The target is the outer membrane lipoprotein Blc from Pandoraea: MNKMTRWAGAVMVSFSVVAAVAWGQSGQESLTTRVRPVQKIDKARYVGTWYEIARYPNFFERKCVSDVTAQYAARPDGRIEVTNRCRKDDGTWVSDTGLARTDGQGTGTARFKVTFAPQWLHWIPWLWANYWVIVLDDDYQFAAVGEPSREYLWVLSRTPTMDDNALNQMRAQLRKQGYDTDKLVLTPQKASAPAVPPAGASDAGQRK

The starting design is a 72-residue minibinder: DEEKLEKVEKELKKLHKKYSKASAQFNKVLNDKGDGGKEKEKMLKKLEKKIYKLYDQMKTILQDNGLIPPDN

Predicted complex (target, then binder):
């Protein structure tokens, strides 16, 4: 059994760790940068399941062909447990669990830091990726997530589908933030995904 | 020893920057709608190999310095 393959495999399913990678190069934002998180977010309303409707194609999702989801769960310590899942072209599922924390001091900030690195690496600040909620409707039904460099972008919905009018309104808002929405690729949602297993020992084993 | 840990952190940060650049370049090639086909696929494979090599190098440094467990 190849232990190196298991460690490399964990990296391949870490959707958000690599956003930290792009953040590291763009950490010195230009004064002309216009990406802005929403002013306030209620974490209790934001947690739960989000379906990826569209994304900028990226290395970490390169093997994901459909049914990409993110599950956010509140922790007693105020952090958020993140579980990302997707289906590959051979029909198998991949899952990875990470951790999110607020970035900065303000209550209700929509800027987070996310890592999928093993727990013993969490002390390394540059392994945490920027996760900025940049569009969010009043009912918490649609969201867009990005970061200051505009290297990564996700459009999320509480439901597996998002009608064309809602998506076009989302694109218009993203263009106001300087995103090229023609780069967005729709993510198929086939609605036949198996349920995510309960957290615990099996979840820790998946990250090995 | 503080000096040893500082040297390890500097090397890891250097490797992580290279990993970041390779991942960003992968995204650029992946999103480029110009030339498709074989040239795009070759570049993506080359960048993927570079990303895995850099990741493995960081893992090895962490293992050699007792910061993560050895492979089991």
């Amino acid at each position: 059994m190849n232990k190196m393959t298991r460690w490399a495999g964990a990296v391949m399913v870490s959707f958000s760790v690599v956003a930290a990678v792009a953040w590291g190069q763009s950490g010195q934002e230009s004064l002309t940068t216009r990406v802005r998180p929403v002013q306030k977010i209620d974490k209790a309303r934001y947690v739960g399941t989000w379906y990826e409707i569209a994304r900028y194609p990226n290395f970490f999702e390169r093997k994901c062909v459909s049914d990409v989801t993110a599950q956010y769960a509140a922790r007693p310590d105020g952090r958020i447990e993140v579980t990302n899942r997707c289906r590959k072209d051979d029909g198998t599922w991949v899952s990875d669990t990470g951790l999110a924390r607020t970035d900065g001091q303000g209550t209700g900030t929509a800027r987070f830091k996310v890592t999928f690195a093993p727990q013993w690496l969490h002390w390394i600040p540059w392994l945490w990726a920027n996760y900025w909620v940049i569009v969010l409707d009043d009912d918490y039904q649609f969201a867009a997530v990005g970061e200051p460099s505009r290297e990564y972008l996700w459009v999320l919905s509480r439901t597996p589908t998002m009608d064309d009018n809602a998506l076009n309104q989302m694109r218009a808002q993203l263009r106001k933030q300087g995103y090229d929405t023609d780069k967005l690729v729709l993510t198929p949602q086939k609605a036949s995904a198996p349920a995510v297993p309960p957290a615990g020992a099996s979840d820790a084993g998946q990250r090995k | 020893d503080e000096e040893k840990l500082e040297k390890v952190e500097k090397e890891l940060k250097k490797l992580h920057k290279k990993y970041s650049k390779a991942s960003a370049q992968f995204n650029k090639v992946l999103n480029d709608k110009g030339d498709g086909g074989k040239e795009k696929e070759k570049m993506l494979k080359k960048l993927e190999k570079k990303i895995y090599k850099l990741y493995d190098q960081m893992k090895t440094i962490l293992q050699d310095n007792g910061l993560i467990p050895p492979d089991n």

The site on Blc includes a greasy patch formed by Trp120, Leu121, Trp123, Ile124 and Trp126, and a loop carrying Pro57, Asn58, Phe59, Phe60 and Arg62. It also takes in Glu151, Tyr152, Lys183 and part of the N-terminal helix. The binder has two helices joined by a loop, and begins without a reliable placement on the target.

Every structure and binding outcome here is predicted, and none is measured. Each mutant is built from, and compared with, the best sequence so far, called the working design.

The double mutation p.Phe26Val + p.Asp71Pro is predicted to be unfavorable for binding. It shrinks an aromatic side chain in the binder's first helix and puts a proline in its tail. Neither version docks convincingly, so contacts cannot explain the decline or assign it to one mutation.

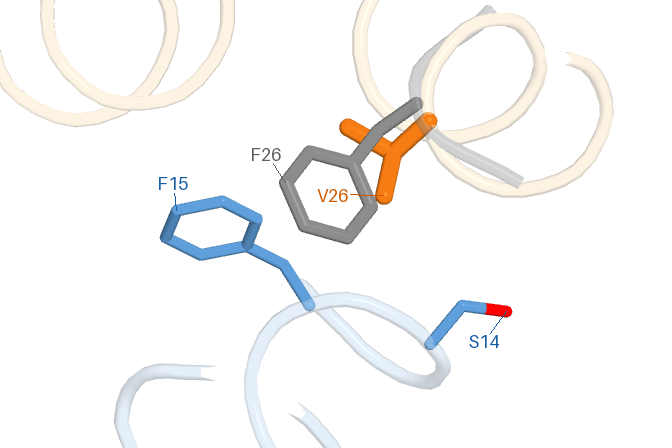
The p.Phe26Val site near target Ser14 and Phe15, with the old binder laid onto the new pose, the old side chain gray, the new one orange and target residues blue. Here and below, any dashes link polar atoms that lie close in one sampled model; the discussion ignores those that don't recur across predictions.

With p.Lys13Glu + p.Glu48Leu, modelled engagement with the target likely fades. One mutation reverses a charge on the first helix, and the other removes a charge from the second. Again there is no dependable pose to interpret.

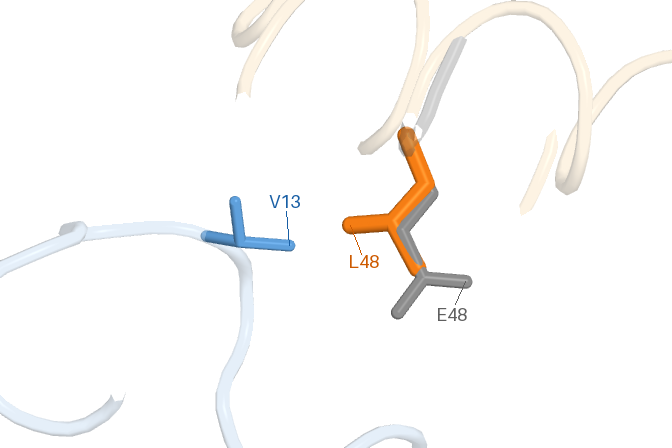
The p.Glu48Leu site near target Val13, with the old binder laid onto the new pose.

The mutation p.Asp56Met appears detrimental to predicted binding. Replacing this second-helix acid with a hydrophobic side chain still leaves the binder without a settled position, and the reason for the drop is unclear. The starting sequence remains the working design.

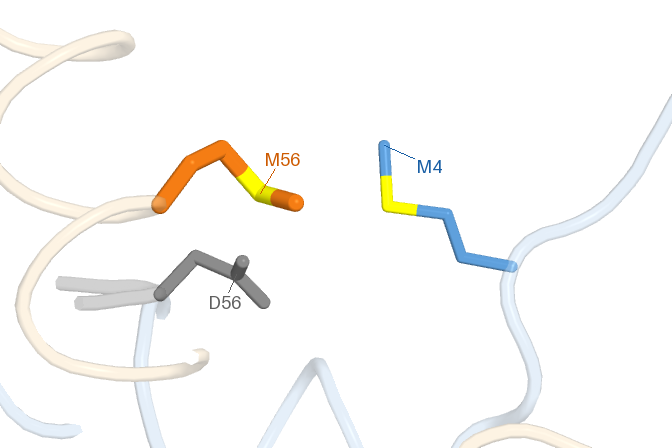
A close-up of p.Asp56Met with target Met4.

The mutation p.Glu9Met is predicted to be strongly favorable for binding. The binder now takes a defined pose, with Met9 on its first helix resting against target Trp123, Ile124 and Trp126. Burying a charged glutamate among these residues would be costly, whereas a flexible, nonpolar methionine can mold itself to them, which plausibly explains the gain. This mutant becomes the working design.

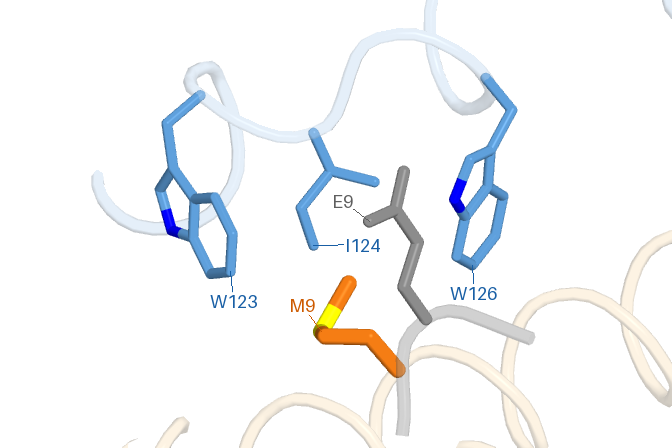
A close-up of p.Glu9Met with target Trp123, Ile124 and Trp126.

For p.Ser23Val + p.Ala24Ser, computed engagement likely intensifies by a wide margin. Both positions lie farther along the first helix. Binder Ser23 touches target Phe60, while Val23 meets both Phe59 and Phe60, offering the rings a nonpolar surface. Next door, Ala24 only grazes target Glu151, but the hydroxyl of Ser24 forms a hydrogen bond with it.

The pose also shifts, and binder Tyr19 comes into contact with target Ser16. Both substitutions make chemical sense, though their shares of the gain cannot be separated, and both join the working design.

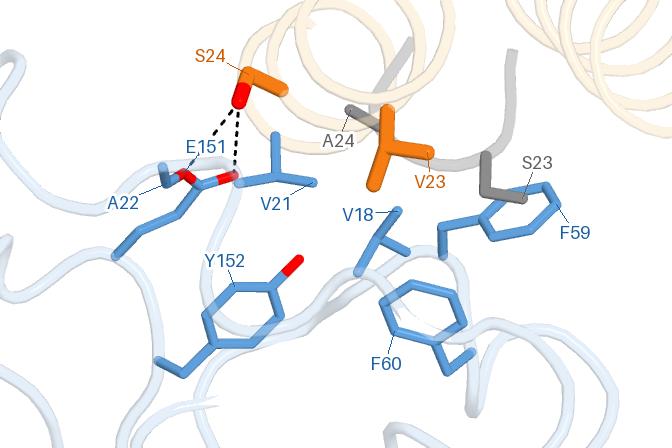
A close-up of p.Ser23Val + p.Ala24Ser with target residues including Phe59, Phe60, Glu151 and Tyr152.

The pair p.Met9Ala + p.Asp56Pro appears severely detrimental to predicted binding, and the binder no longer docks reliably. Alanine is probably too short to replace Met9 against target Trp123, Ile124 and Trp126. Binder Asp56 has no consistent target partner in the working design, but a proline there could disrupt the second helix. Either mutation could be responsible.

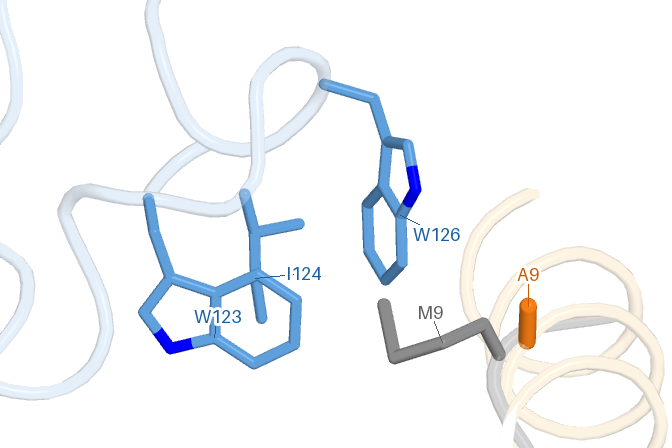
The p.Met9Ala site with target Trp123, Ile124 and Trp126, with the mutant laid onto the working design's pose.

The pair p.Lys13Met + p.Ile68Leu is predicted to be about neutral for binding. At binder position 13, methionine leans on target Trp126 just as lysine does, suggesting that the contact needs the side chain's nonpolar stem more than its charge. In the tail, Leu68 keeps isoleucine's contact with target Trp120 but loses Leu121. Binder Tyr19 also leaves target Ser16. Neither mutation is kept.

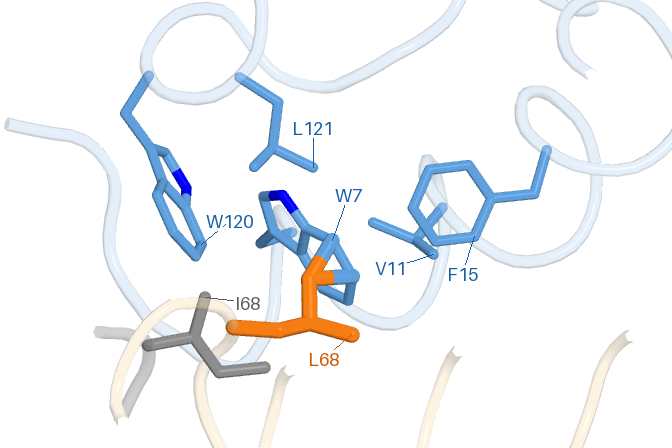
A close-up of p.Ile68Leu with target residues including Trp7, Trp120 and Leu121.

With p.His16Tyr + p.Asn27Leu, modelled engagement likely fades sharply, and no trustworthy pose remains. In the working design, first-helix Asn27 nestles against target Asn58 and Glu151 and hydrogen-bonds to Glu151, Tyr152 and the backbone of Phe59. Leucine is similar in size, but its side chain can make none of those bonds. That is a plausible cause, although replacing binder His16 with a larger ring beside target Trp126 may also hurt.

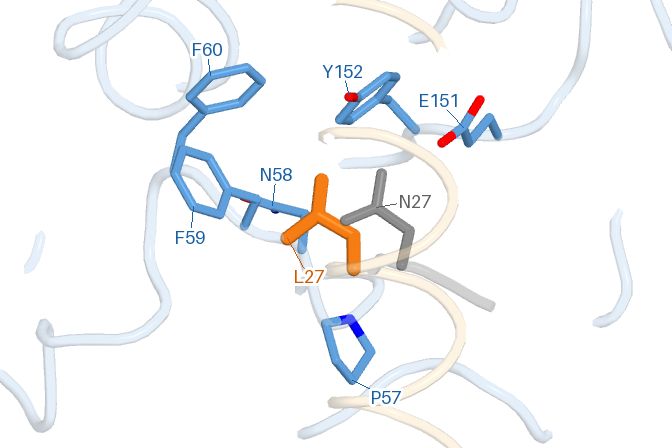
The p.Asn27Leu site with target residues including Asn58, Phe59, Glu151 and Tyr152, with the mutant laid onto the working design's pose.

The mutation p.Met9Lys appears detrimental to computed binding. Where methionine lies against target Trp123, Ile124 and Trp126, lysine finds no lasting contact. Both side chains are long and flexible, so reach alone seems insufficient. Like the original glutamate, lysine brings a charge to a spot that apparently prefers none.

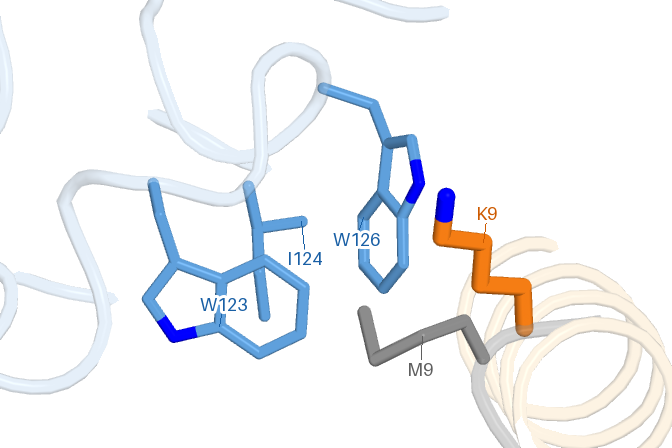
A close-up of p.Met9Lys with target Trp123, Ile124 and Trp126.

The pair p.Leu30Glu + p.Ile51Met is predicted to be strongly unfavorable for binding. First-helix Leu30 sits against target Pro57 and Asn58, while Glu30 keeps the Pro57 contact and trades the other for a hydrogen bond to the Asn58 backbone. On the second helix, Met51 touches target Phe59 as isoleucine does. Elsewhere, binder Glu48 gains packing against target Arg62, and the contact between binder Tyr19 and target Ser16 disappears.

The new hydrogen bond may not repay the cost of partly burying a charge, though a poorer fit at position 51 cannot be excluded.

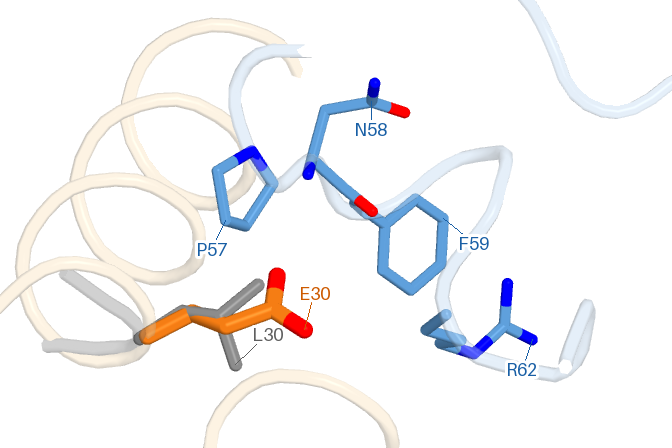
A close-up of p.Leu30Glu with target Pro57, Asn58, Phe59 and Arg62.

For p.Asn31Leu + p.Ile51Glu, predicted engagement likely falls steeply. First-helix Leu31 still touches target Pro57 and Lys183, but lacks asparagine's hydrogen bond to the Pro57 backbone. Binder Glu51 stays against target Phe59, putting an acid where isoleucine offers a nonpolar surface. The pose shifts, with binder Glu48 pressing on target Arg62 and binder Tyr19 leaving target Ser16. The lost bond and the added charge are both reasonable suspects.

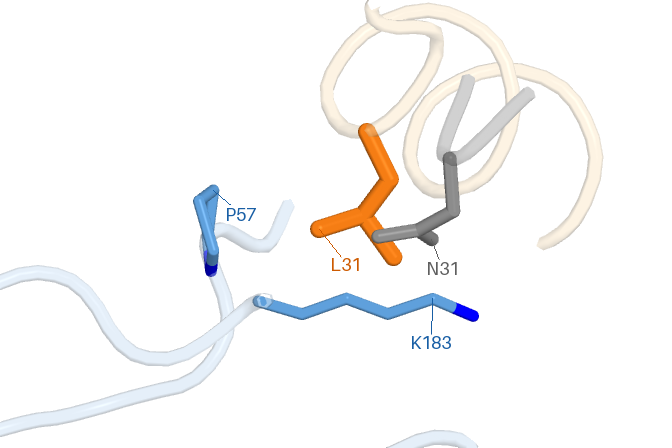
A close-up of p.Asn31Leu with target Pro57 and Lys183.

The mutation p.Met9Phe appears largely inconsequential for predicted binding. Phenylalanine retains the contacts with target Trp123 and Ile124 but not Trp126, and the shifted pose separates binder Tyr19 from target Ser16. Set beside the glutamate and lysine results, this suggests that position 9 needs a sizeable hydrophobic group and allows some freedom in its shape. The working design keeps methionine.

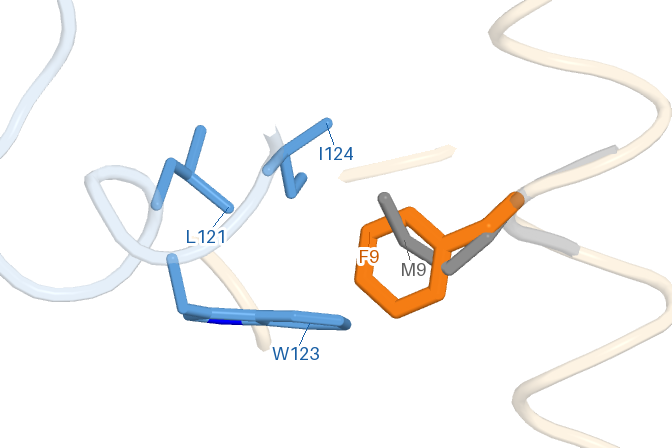
The p.Met9Phe site with target Leu121, Trp123 and Ile124, with the old binder laid onto the new pose.

The pair p.Val23Tyr + p.Asn31Phe is computed to be highly unfavorable for binding. Binder Tyr23 keeps valine's contacts with target Phe59 and Phe60 and adds Val18. Binder Phe31 remains against target Pro57 and Lys183 but gives up the backbone hydrogen bond. The pose moves, and binder Tyr19 loses target Ser16. The bulky rings may push the helix out of place, or the missing bond may matter, but neither effect is isolated.

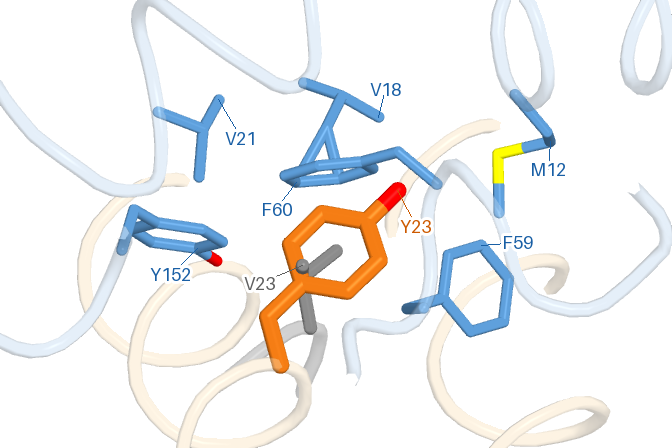
A close-up of p.Val23Tyr with target residues including Val18, Phe59 and Phe60.

With p.Glu48Trp + p.Tyr52Asn, modelled engagement likely weakens greatly, and the binder's placement becomes uncertain. In the working design, both second-helix residues hold target Arg62, Glu48 through a salt bridge and Tyr52 through a hydrogen bond. Tryptophan removes the complementary charge and asparagine has less reach than tyrosine, so together they probably leave the arginine without its partners.

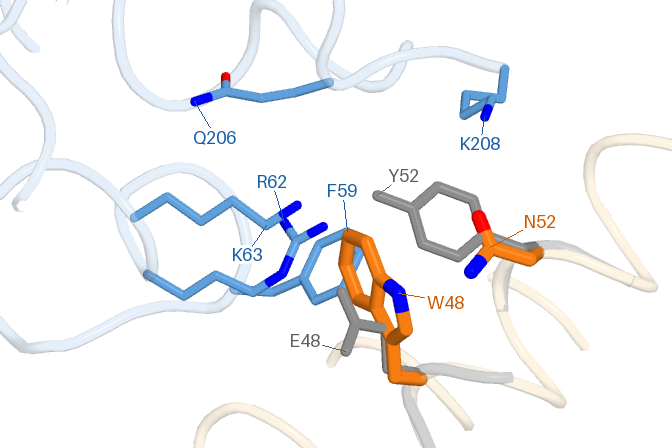
The p.Glu48Trp + p.Tyr52Asn sites with target residues including Phe59, Arg62 and Lys63, with the mutant laid onto the working design's pose.

The pair p.Asp35Ile + p.Gly36Lys appears beneficial to predicted binding. Both positions sit in the loop between the binder's helices, and neither touches the target consistently before or after. Binder Tyr19 loses target Ser16 here too, so that contact seems dispensable. The contacts do not explain the gain, although altered loop flexibility or charge might. Both mutations are carried forward.

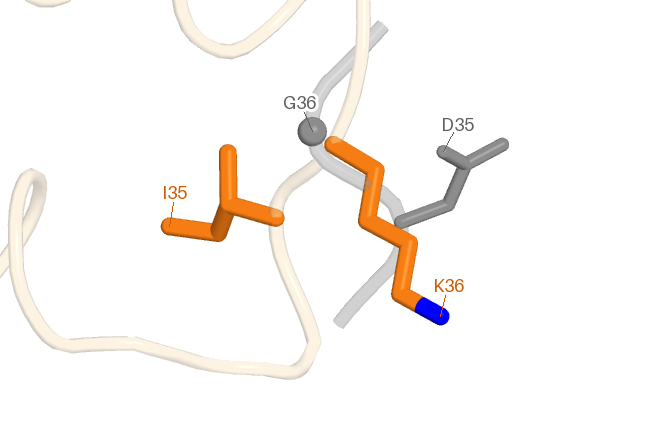
The p.Asp35Ile + p.Gly36Lys sites, with the old binder laid onto the new pose and no target residue close enough to draw.

The best design overall carries p.Glu9Met + p.Ser23Val + p.Ala24Ser + p.Asp35Ile + p.Gly36Lys. It has a confidently modelled interface and is predicted to bind far better than the start. Its sequence is: DEEKLEKVMKELKKLHKKYSKAVSQFNKVLNDKGIKGKEKEKMLKKLEKKIYKLYDQMKTILQDNGLIPPDN

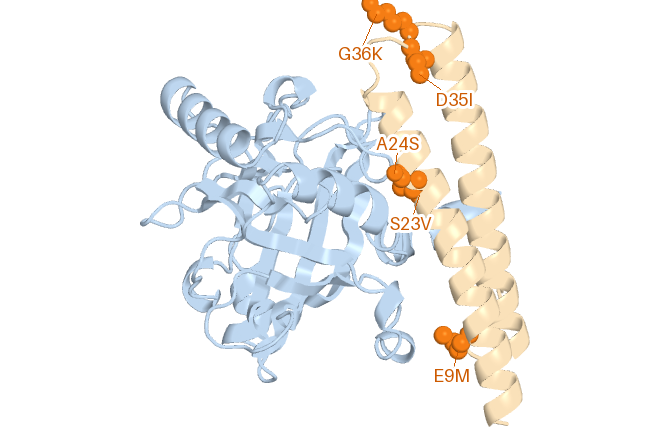
The whole final complex, with the target pale blue, the binder pale orange and side chains that differ from the start as orange spheres.

Against Blc, the predictions favor a binder that covers the aromatic patches and satisfies the polar groups beside them. The clearest preference is for a sizeable nonpolar side chain, methionine or phenylalanine, at binder position 9, facing target Trp123 and Ile124. Binder Leu12, Lys13 and His16 cover target Trp126, while binder Val23, Phe26 and Ile51 gather around target Phe59, and binder Leu30 meets target Pro57. In the final model, the second helix also lies along the target's N-terminal helix, and the binder's Leu62 and tail reach target Leu121 and Trp120.

The favored polar partners are binder Ser24 and Asn27 for target Glu151, binder Asn27 and Asn31 for the target loop's backbone, and binder Glu48 and Tyr52 for target Arg62. The predictions argue directly against a charge at binder position 9. With less certainty, because the mutations come in pairs, they also discourage acids at 30 and 51, bulky rings at 23 and 31, proline within the second helix, and greasy replacements for these polar partners.